# Redesigning a minibinder against a Chryseobacterium MaoC family dehydratase

Target, the MaoC family dehydratase: MITINSFDEYSSFVGKIIGTSDWHLVDQEQINKFAEATLDYQWIHVDKQKAESEGPFKSTIAHGYLLISLIPYLWKQIADVRNVKMEINYGIENFKFGQAVPVNSLIKLQATIKSVNNLKGTVKVIVEAKLFIKDYAKPAYVGDVVFLYHFI

Starting binder: SREERIEHLKNFLPEAVEEMPETEKDFIAEMKELARKLKRLKEEGASEEEIKEIENAMSAAISSFFGDMEIYGEMYKEAEEELAELEAQQ

Predicted structure:
């Protein structure tokens, strides 16, 4: 985990991988809670028996949006951005999903800083987010996450 | 199960080997596109800021590619070691 205290420190990482998260277990309990929170109860996510017998993956799988929703949590394992008056999850761009994530898979986020711009006191940061799955060749996704900051 | 884990690892290892050239192909294509854009911007007299944005994007693509290769290498090595241990156990 790296510490970033200012716009200037953030700017020093442009064009670089800044780190990876730890491996995170995506278990059925987490998937079920996300299904409940989003009202997305599609059987491929929550019905173990049907997913194993009739589904294409021999298991339940995580919602693609659950995997995106985990970015703020995984990001905090990579970077500790300090001296922040305001932080906004401003957007996501150009996400391409790949490998489905079966239940009980381990996932890891790799983060690369693509740009850091100071727009009259609002700092806009674009981070490439790539989610790897332990023992799967293709990543779960690649995309850009946009953060806005006001530093103290 | 142990047998399911062995089967999964035996499928993963060759798939990882096949994915690395595809990742490299995508990286090369991205770098060619960025290089063409950089050439056009320089010929058009674009600002130093516009040129720097493309150079930073190239640096990000290079860094990301080598990070991908490191992760593939680590995953492959760990899977290969685990498979050997599982097959040696009775």
């Amino acid at each position: 985990m790296i510490t970033i205290n200012s716009f200037d420190e953030y700017s020093s990482f442009v064009g670089k991988i800044i780190g990876t998260s730890d491996w995170h277990l995506v278990d059925q309990e987490q998937i079920n809670k996300f299904a409940e929170a989003t009202l997305d109860y599609q059987w491929i996510h929550v019905d173990k028996q049907k997913a194993e017998s009739e589904g294409p993956f021999k298991s339940t799988i995580a919602h693609g949006y659950l995997l995106i929703s985990l970015i703020p949590y995984l990001w905090k394992q990579i970077a500790d951005v300090r001296n922040v008056k305001m932080e906004i999850n401003y957007g996501i761009e150009n996400f391409k999903f790949g490998q489905a994530v079966p239940v009980n898979s381990l996932i890891k986020l790799q983060a690369t800083i693509k740009s850091v711009n100071n727009l009259k006191g609002t700092v806009k940061v674009i981070v490439e987010a790539k989610l790897f799955i332990k023992d799967y060749a293709k990543p779960a996704y690649v995309g850009d996450v946009v953060f806005l900051y006001h530093f103290i | 199960s142990r047998e399911e884990r062995i089967e999964h690892l035996k499928n993963f290892l060759p798939e990882a080997v096949e994915e690395m050239p595809e990742t490299e192909k995508d990286f090369i294509a991205e770098m060619k596109e960025l290089a063409r854009k950089l050439k056009r911007l320089k010929e058009e007299g674009a600002s130093e800021e516009e040129i720097k944005e493309i150079e930073n994007a190239m640096s990000a693509a290079i860094s990301s590619f080598f990070g991908d290769m490191e992760i593939y290498g680590e995953m492959y090595k760990e899977a290969e070691e685990e498979l050997a241990e599982l097959e040696a156990q009775q």

All structures and effects on binding described here came from computation, not from experiment.

## The two binder helices and the target's loops

The first mutant combined Glu19→Pro, Ser63→Ala and Glu78→His, which greatly reduced predicted affinity. Binder Glu19, in helix 1, lost its salt bridge to target Lys138. In helix 2, position 78 lost its salt bridge to target Lys134, and Ala63 lacked the hydroxyl that had hydrogen-bonded to the backbone of target Ile17. The binder also shifted on the target.

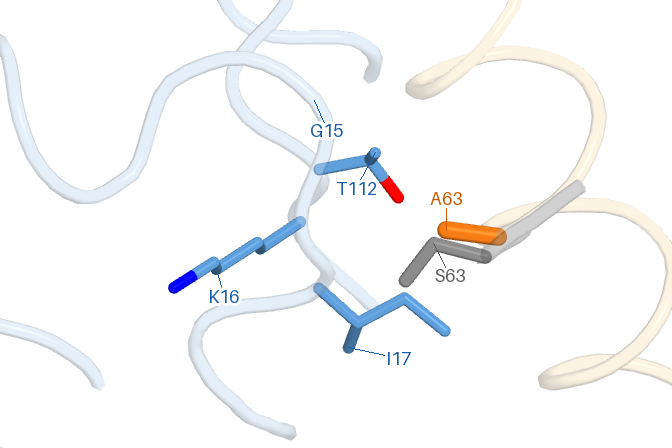
Ser63→Ala near target Gly15, Lys16, Ile17 and Thr112, with the old side chain gray, the new one orange and target residues blue. Here and below, any dashes link polar atoms that lie close in one sampled model; the text counts only contacts that most of the models share.

With Phe12→Val, Ser63→Arg and Tyr72→Ala in place, predicted binding fell steeply. Binder Phe12 had rested against target Asp135, Tyr136 and Ala137, while Tyr72 had touched target Phe132 and hydrogen-bonded to the backbone of Ala137. The mutant could not be placed reliably, so damage from removing these rings was only an inference.

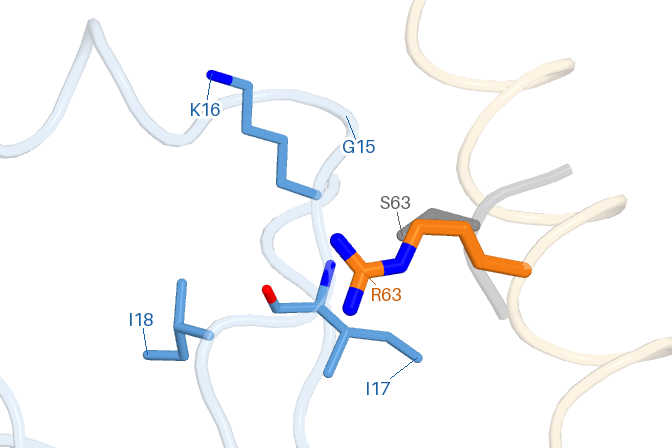
Ser63→Arg, laid onto the earlier pose, near target Gly15 to Ile18.

Next to the working design, still the starting sequence, the Glu15→Ala and Ala16→Glu mutant was predicted to bind far worse. Both helix 1 residues had only grazed target Ala137, and no dependable complex emerged. Such faint contacts did not explain the loss, though a carboxylate at binder position 16 may have been awkward to bury.

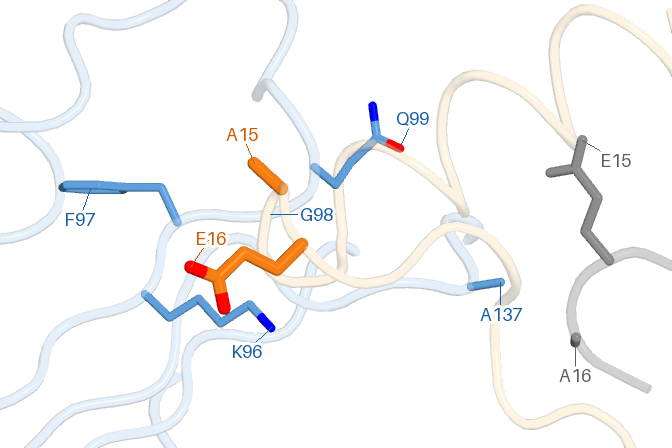
Glu15→Ala and Ala16→Glu, laid onto the earlier pose, near target Lys96 to Gln99 and Ala137.

When Phe12→Leu and Tyr72→Thr were made, predicted recognition of the target deteriorated severely, and the binding mode was again uncertain. Leucine stayed hydrophobic and threonine kept a hydroxyl, but neither probably offered the reach or flat face of the original rings beside target Ala137.

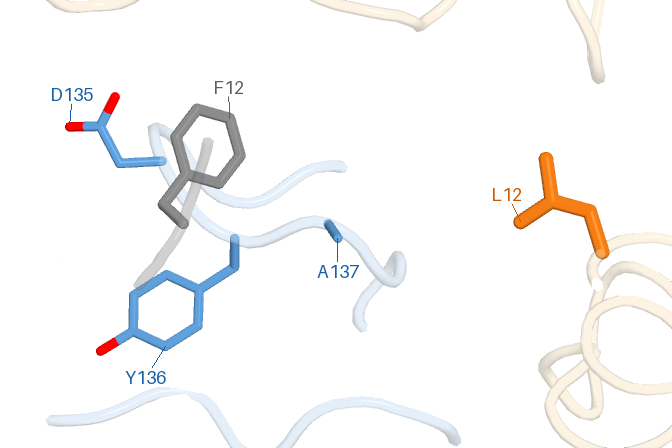
Phe12→Leu, laid onto the earlier pose, near target Asp135, Tyr136 and Ala137.

## The target's strands and neighbouring loops

When the binder carried Phe12→Tyr, Ser64→Tyr and Asp68→Glu, its predicted affinity fell. Tyr12 kept the phenylalanine's contacts. Tyr64 retained the hydrogen bond to target Glu128 and reached Ile17 and Thr112, while Glu68 kept the salt bridge to target Lys130 but lost Gln110 and Phe132. Binder Asn56 and Ser59 also left target Val14 and Gly15, suggesting that longer side chains had pried helix 2 away.

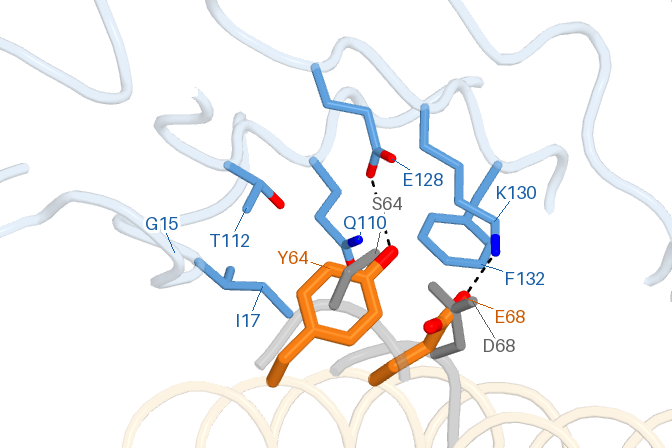
Ser64→Tyr and Asp68→Glu among target Gln110, Thr112, Glu128, Lys130 and Phe132.

Next came Glu19→Tyr, Asp68→Asn and Met75→Leu, and modelled binding worsened. Tyr19 traded a salt bridge for contact along target Ala137, Lys138 and Pro139, and Leu75 kept methionine's contacts with target Trp23 and Lys134. Neutral Asn68 lost both the salt bridge to target Lys130 and the hydrogen bond to Gln110, making it the likeliest cost.

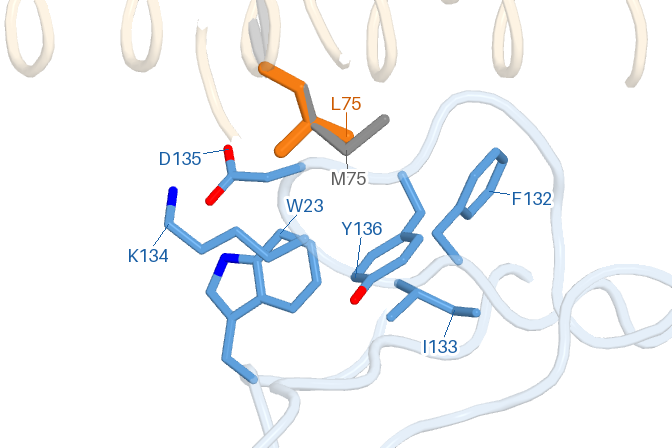
Met75→Leu near target Trp23 and Phe132 to Tyr136.

The Ala16→Ser, Tyr72→Phe and Ala79→Ser changes sharply reduced predicted affinity, leaving no trustworthy complex. Phe72 lacked the hydroxyl presumably responsible for the bond to the target's Ala137 backbone. The serines also added polarity where alanines had brushed target Ala137 and Asp135, so the hydroxyl's role remained unproven.

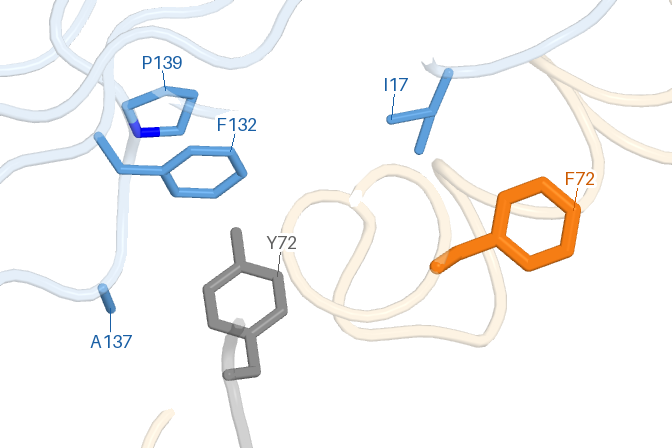
Tyr72→Phe, laid onto the earlier pose, near target Ile17, Phe132, Ala137 and Pro139.

With Phe12→Leu, Asn56→Glu and Glu78→Asp in place, computed binding dropped a long way, and the binder's position was unresolved. Besides losing the ring at 12, it gained a charge where Asn56 had met the nonpolar target Val14, and shortened the acid that had reached target Lys134.

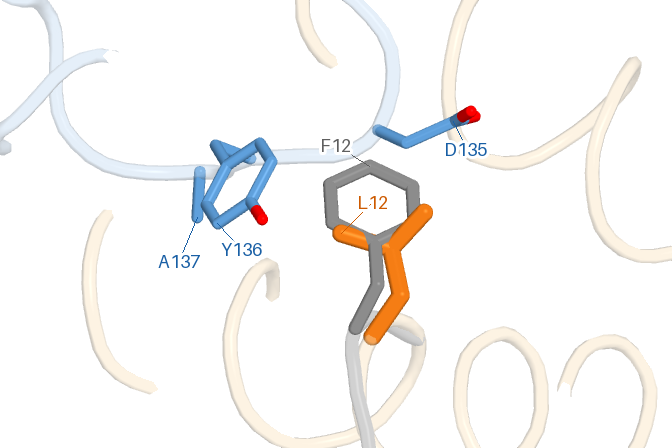
Phe12→Leu beside target Asp135, Tyr136 and Ala137.

Compared with the working design, the Ala60→Asn and Met75→Arg mutant was expected to bind much worse. Binder Ala60 had sat close enough to target Gly15 for a backbone-to-backbone hydrogen bond, and Met75 had lain against target Trp23 and Lys134. Without a reliable model, crowding at 60 and repulsion between Arg75 and that lysine were only plausible causes.

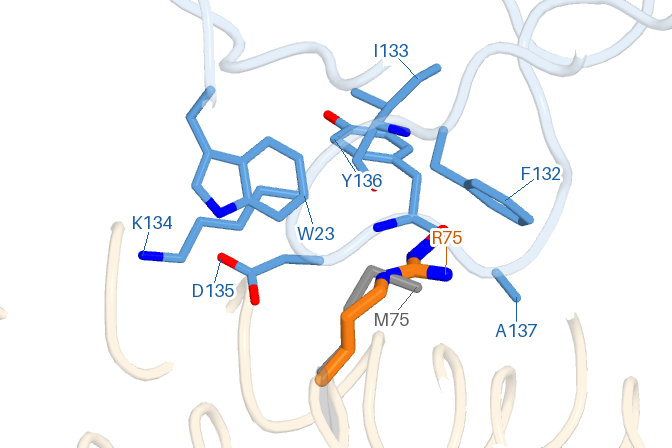
Met75→Arg near target Trp23 and Phe132 to Ala137.

## Around target Ala137, Gly15 and Lys114

When Ala16→Leu, Glu19→Tyr and Ser59→Ala were made, predicted recognition improved. Leu16 turned a glancing touch on target Ala137 into real packing, and Tyr19 replaced the salt bridge to target Lys138 with contact from Ala137 to Pro139. Ala59 stayed against target Gly15. Binder Ser64 gained a hydrogen bond to target Lys130, while Tyr72 lost its packing against Ala137.

Broader nonpolar coverage of the loop probably helped, although no change was isolated. Tyr19 had made the same contacts alongside Asn68 and Leu75, so it did not guarantee a gain. All three changes entered the working design.

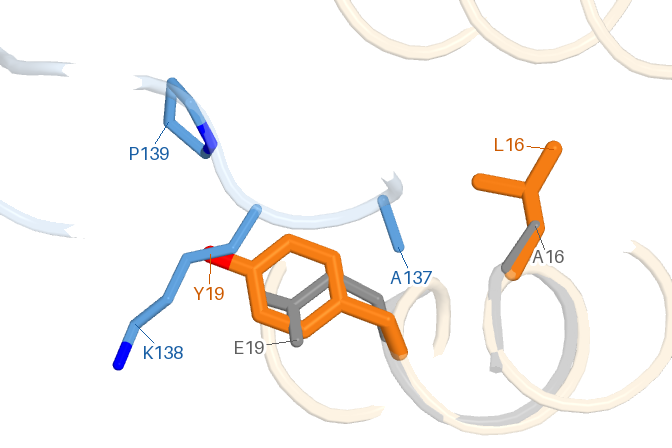
Glu19→Tyr and Ala16→Leu beside target Ala137, Lys138 and Pro139.

When this binder also carried Phe12→Gln, Ala60→Pro and Glu78→Val, its predicted affinity plunged. Gln12 still touched target Asp135 and Tyr136, but Val78 could form no salt bridge with target Lys134. Pro60, lacking an amide hydrogen, lost the backbone bond to target Gly15 and may have strained helix 2.

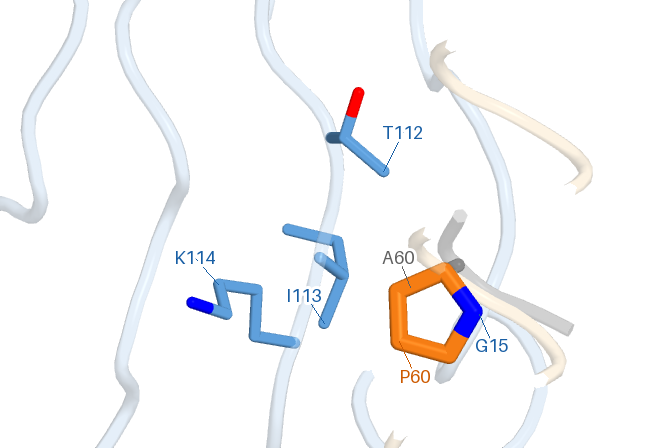
Ala60→Pro near target Gly15, Thr112, Ile113 and Lys114.

Ala60→Phe and Ala79→Val followed, and modelled binding worsened greatly. Val79, like alanine, only skimmed target Asp135. Phe60 reached target Thr112, Lys114 and Glu128 but gave up Gly15, and binder Asn56 lost target Val14. Together with the asparagine and proline mutants, this suggested that position 60 needed a small, helix-friendly residue.

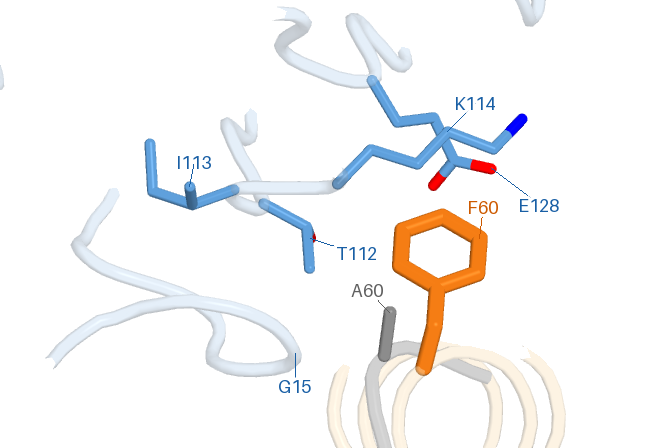
Ala60→Phe near target Gly15, Thr112 to Lys114 and Glu128.

The Val17→Pro and Ala57→Leu changes enhanced predicted affinity. Neither binder position had held a steady target contact, but Leu57 now reached target Lys114, probably along the lysine's hydrocarbon stem. Pro17 stayed off the target, yet nearby binder Glu15 settled against target Ala137, perhaps through an adjustment of helix 1. Either change could have contributed, and both were carried forward.

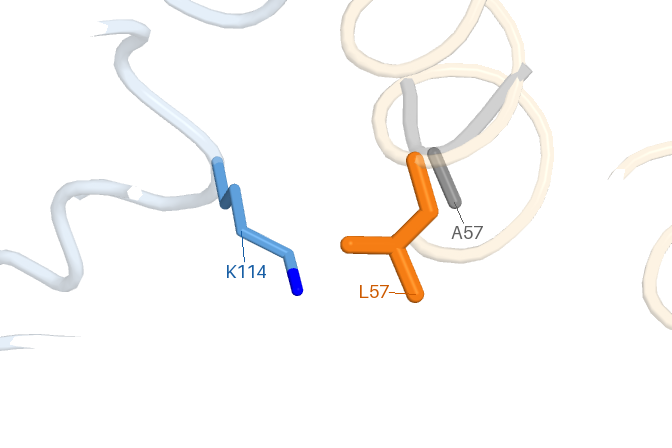
Ala57→Leu beside target Lys114.

## Around target Glu128 and the interface rim

With Phe12→Ile, Ser64→Thr and Ala79→Arg in place, predicted binding fell heavily. Ile12 lost target Tyr136, and Thr64 bonded to target Thr112 in place of Glu128 and Lys130. Arg79 added hydrogen bonds to the backbone of target Lys134 and Asp135, but binder His8 and Leu9 lost their packing on that loop. The new bonds apparently did not offset the disruption.

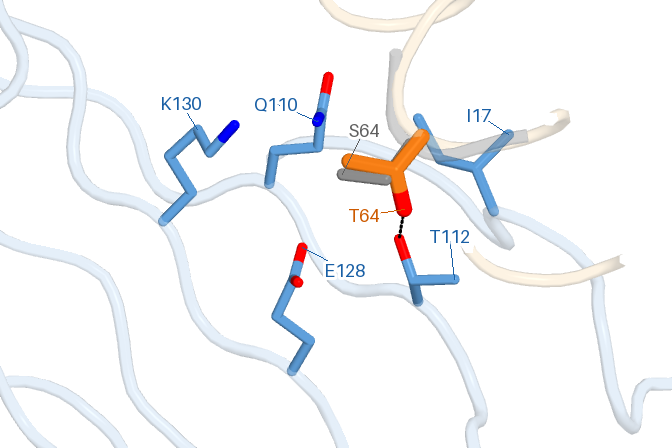
Ser64→Thr among target Ile17, Gln110, Thr112, Glu128 and Lys130.

Against the working design, the Pro14→Ala, Glu30→Lys and Gly73→Asn mutant was predicted to bind about equally well. None of these binder positions had steadily touched the target. Lys30 formed a salt bridge with target Glu128, while binder Leu9 lost target Asp135 and Tyr72 regained packing against target Ala137. The changes were not kept.

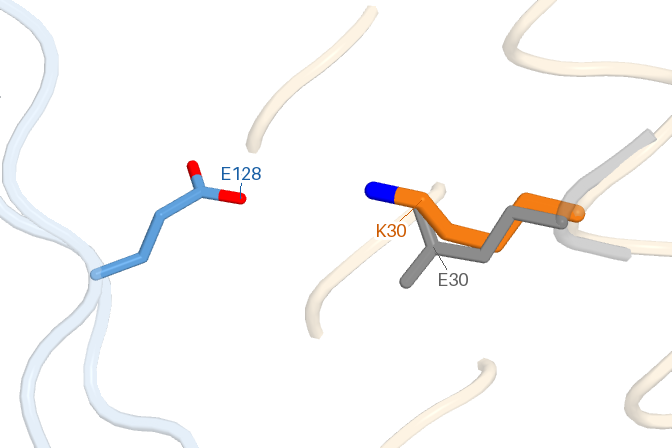
Glu30→Lys with target Glu128.

When Glu30→Lys and Glu55→Lys were made, predicted recognition continued essentially unaltered, and neither was adopted. Both lysines lacked steady target contacts, and binder Ala59 slipped off target Gly15. The bridge from Lys30 to target Glu128 did not recur, suggesting that it was too loose to add much.

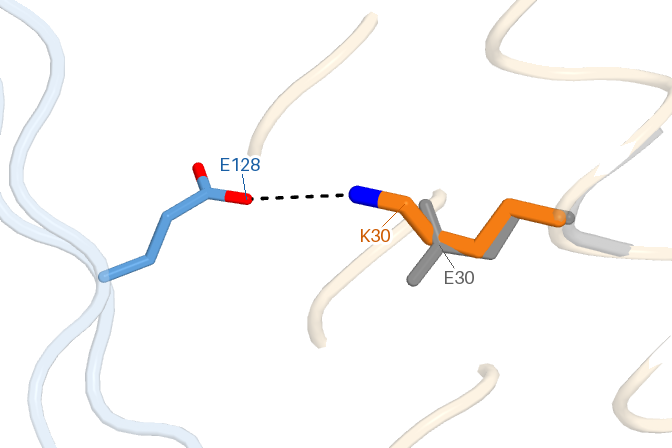
Glu30→Lys shown with target Glu128.

When the binder carried Ala59→Gln, Ser63→Phe and Glu78→Trp, its predicted affinity fell sharply. Gln59 still met target Gly15. Phe63 spread across target Gly15 to Ile17 but lost the hydrogen bond to the Ile17 backbone, and Trp78 lay against target Trp23 and Lys134 without a salt bridge. Added bulk seemed a poor substitute for these polar links.

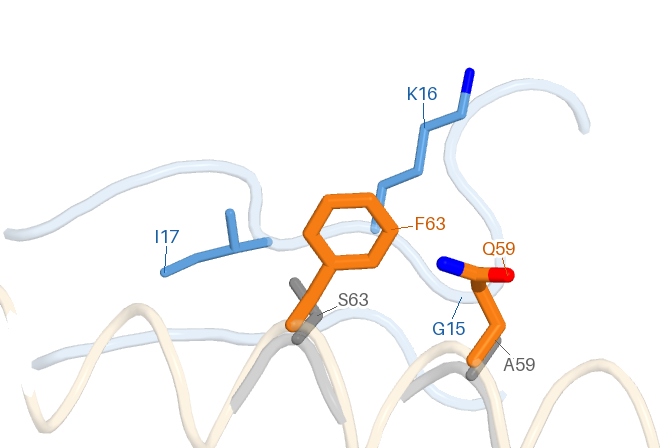
Ser63→Phe and Ala59→Gln beside target Gly15, Lys16 and Ile17.

## What the target wants from a binder

The best design carried Ala16→Leu, Val17→Pro, Glu19→Tyr, Ala57→Leu and Ser59→Ala. It was predicted to bind better than the starting binder, with a confidently modelled interface.

Final binder: SREERIEHLKNFLPELPEYMPETEKDFIAEMKELARKLKRLKEEGASEEEIKEIENLMAAAISSFFGDMEIYGEMYKEAEEELAELEAQQ

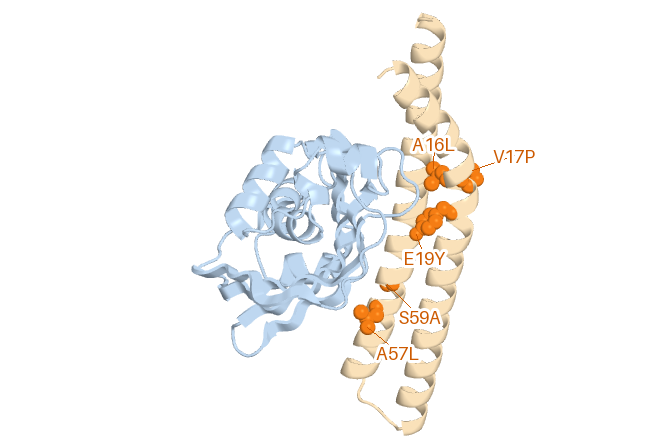
The final complex, with the target pale blue, the binder pale orange and side chains that differ from the start as orange spheres.

The predictions favored nonpolar and aromatic coverage of the target's Asp135–Pro139 loop by binder Phe12, Leu16 and Tyr19, with Arg5 and His8 making polar links to target Asp135. On helix 2, they favored leucine at 57 against target Lys114, small residues at 59 and 60 against target Gly15, and Ile71, Tyr72 and Met75 over the patch containing target Phe132 and Trp23.

They also favored short or precisely matched polar groups: binder Ser63 for the target's Ile17 backbone, Ser64 for Glu128 and Lys130, Asp68 for Gln110 and Lys130, the Tyr72 hydroxyl for the Ala137 backbone, and Glu78 for Lys134.

Because changes always came in groups, these preferences remained inferences. The predictions argued against replacing binder Phe12 or Tyr72, enlarging positions 60, 63 or 64, and altering the acids at 68 and 78, while the charge reversals tried outside the core interface brought no clear gain.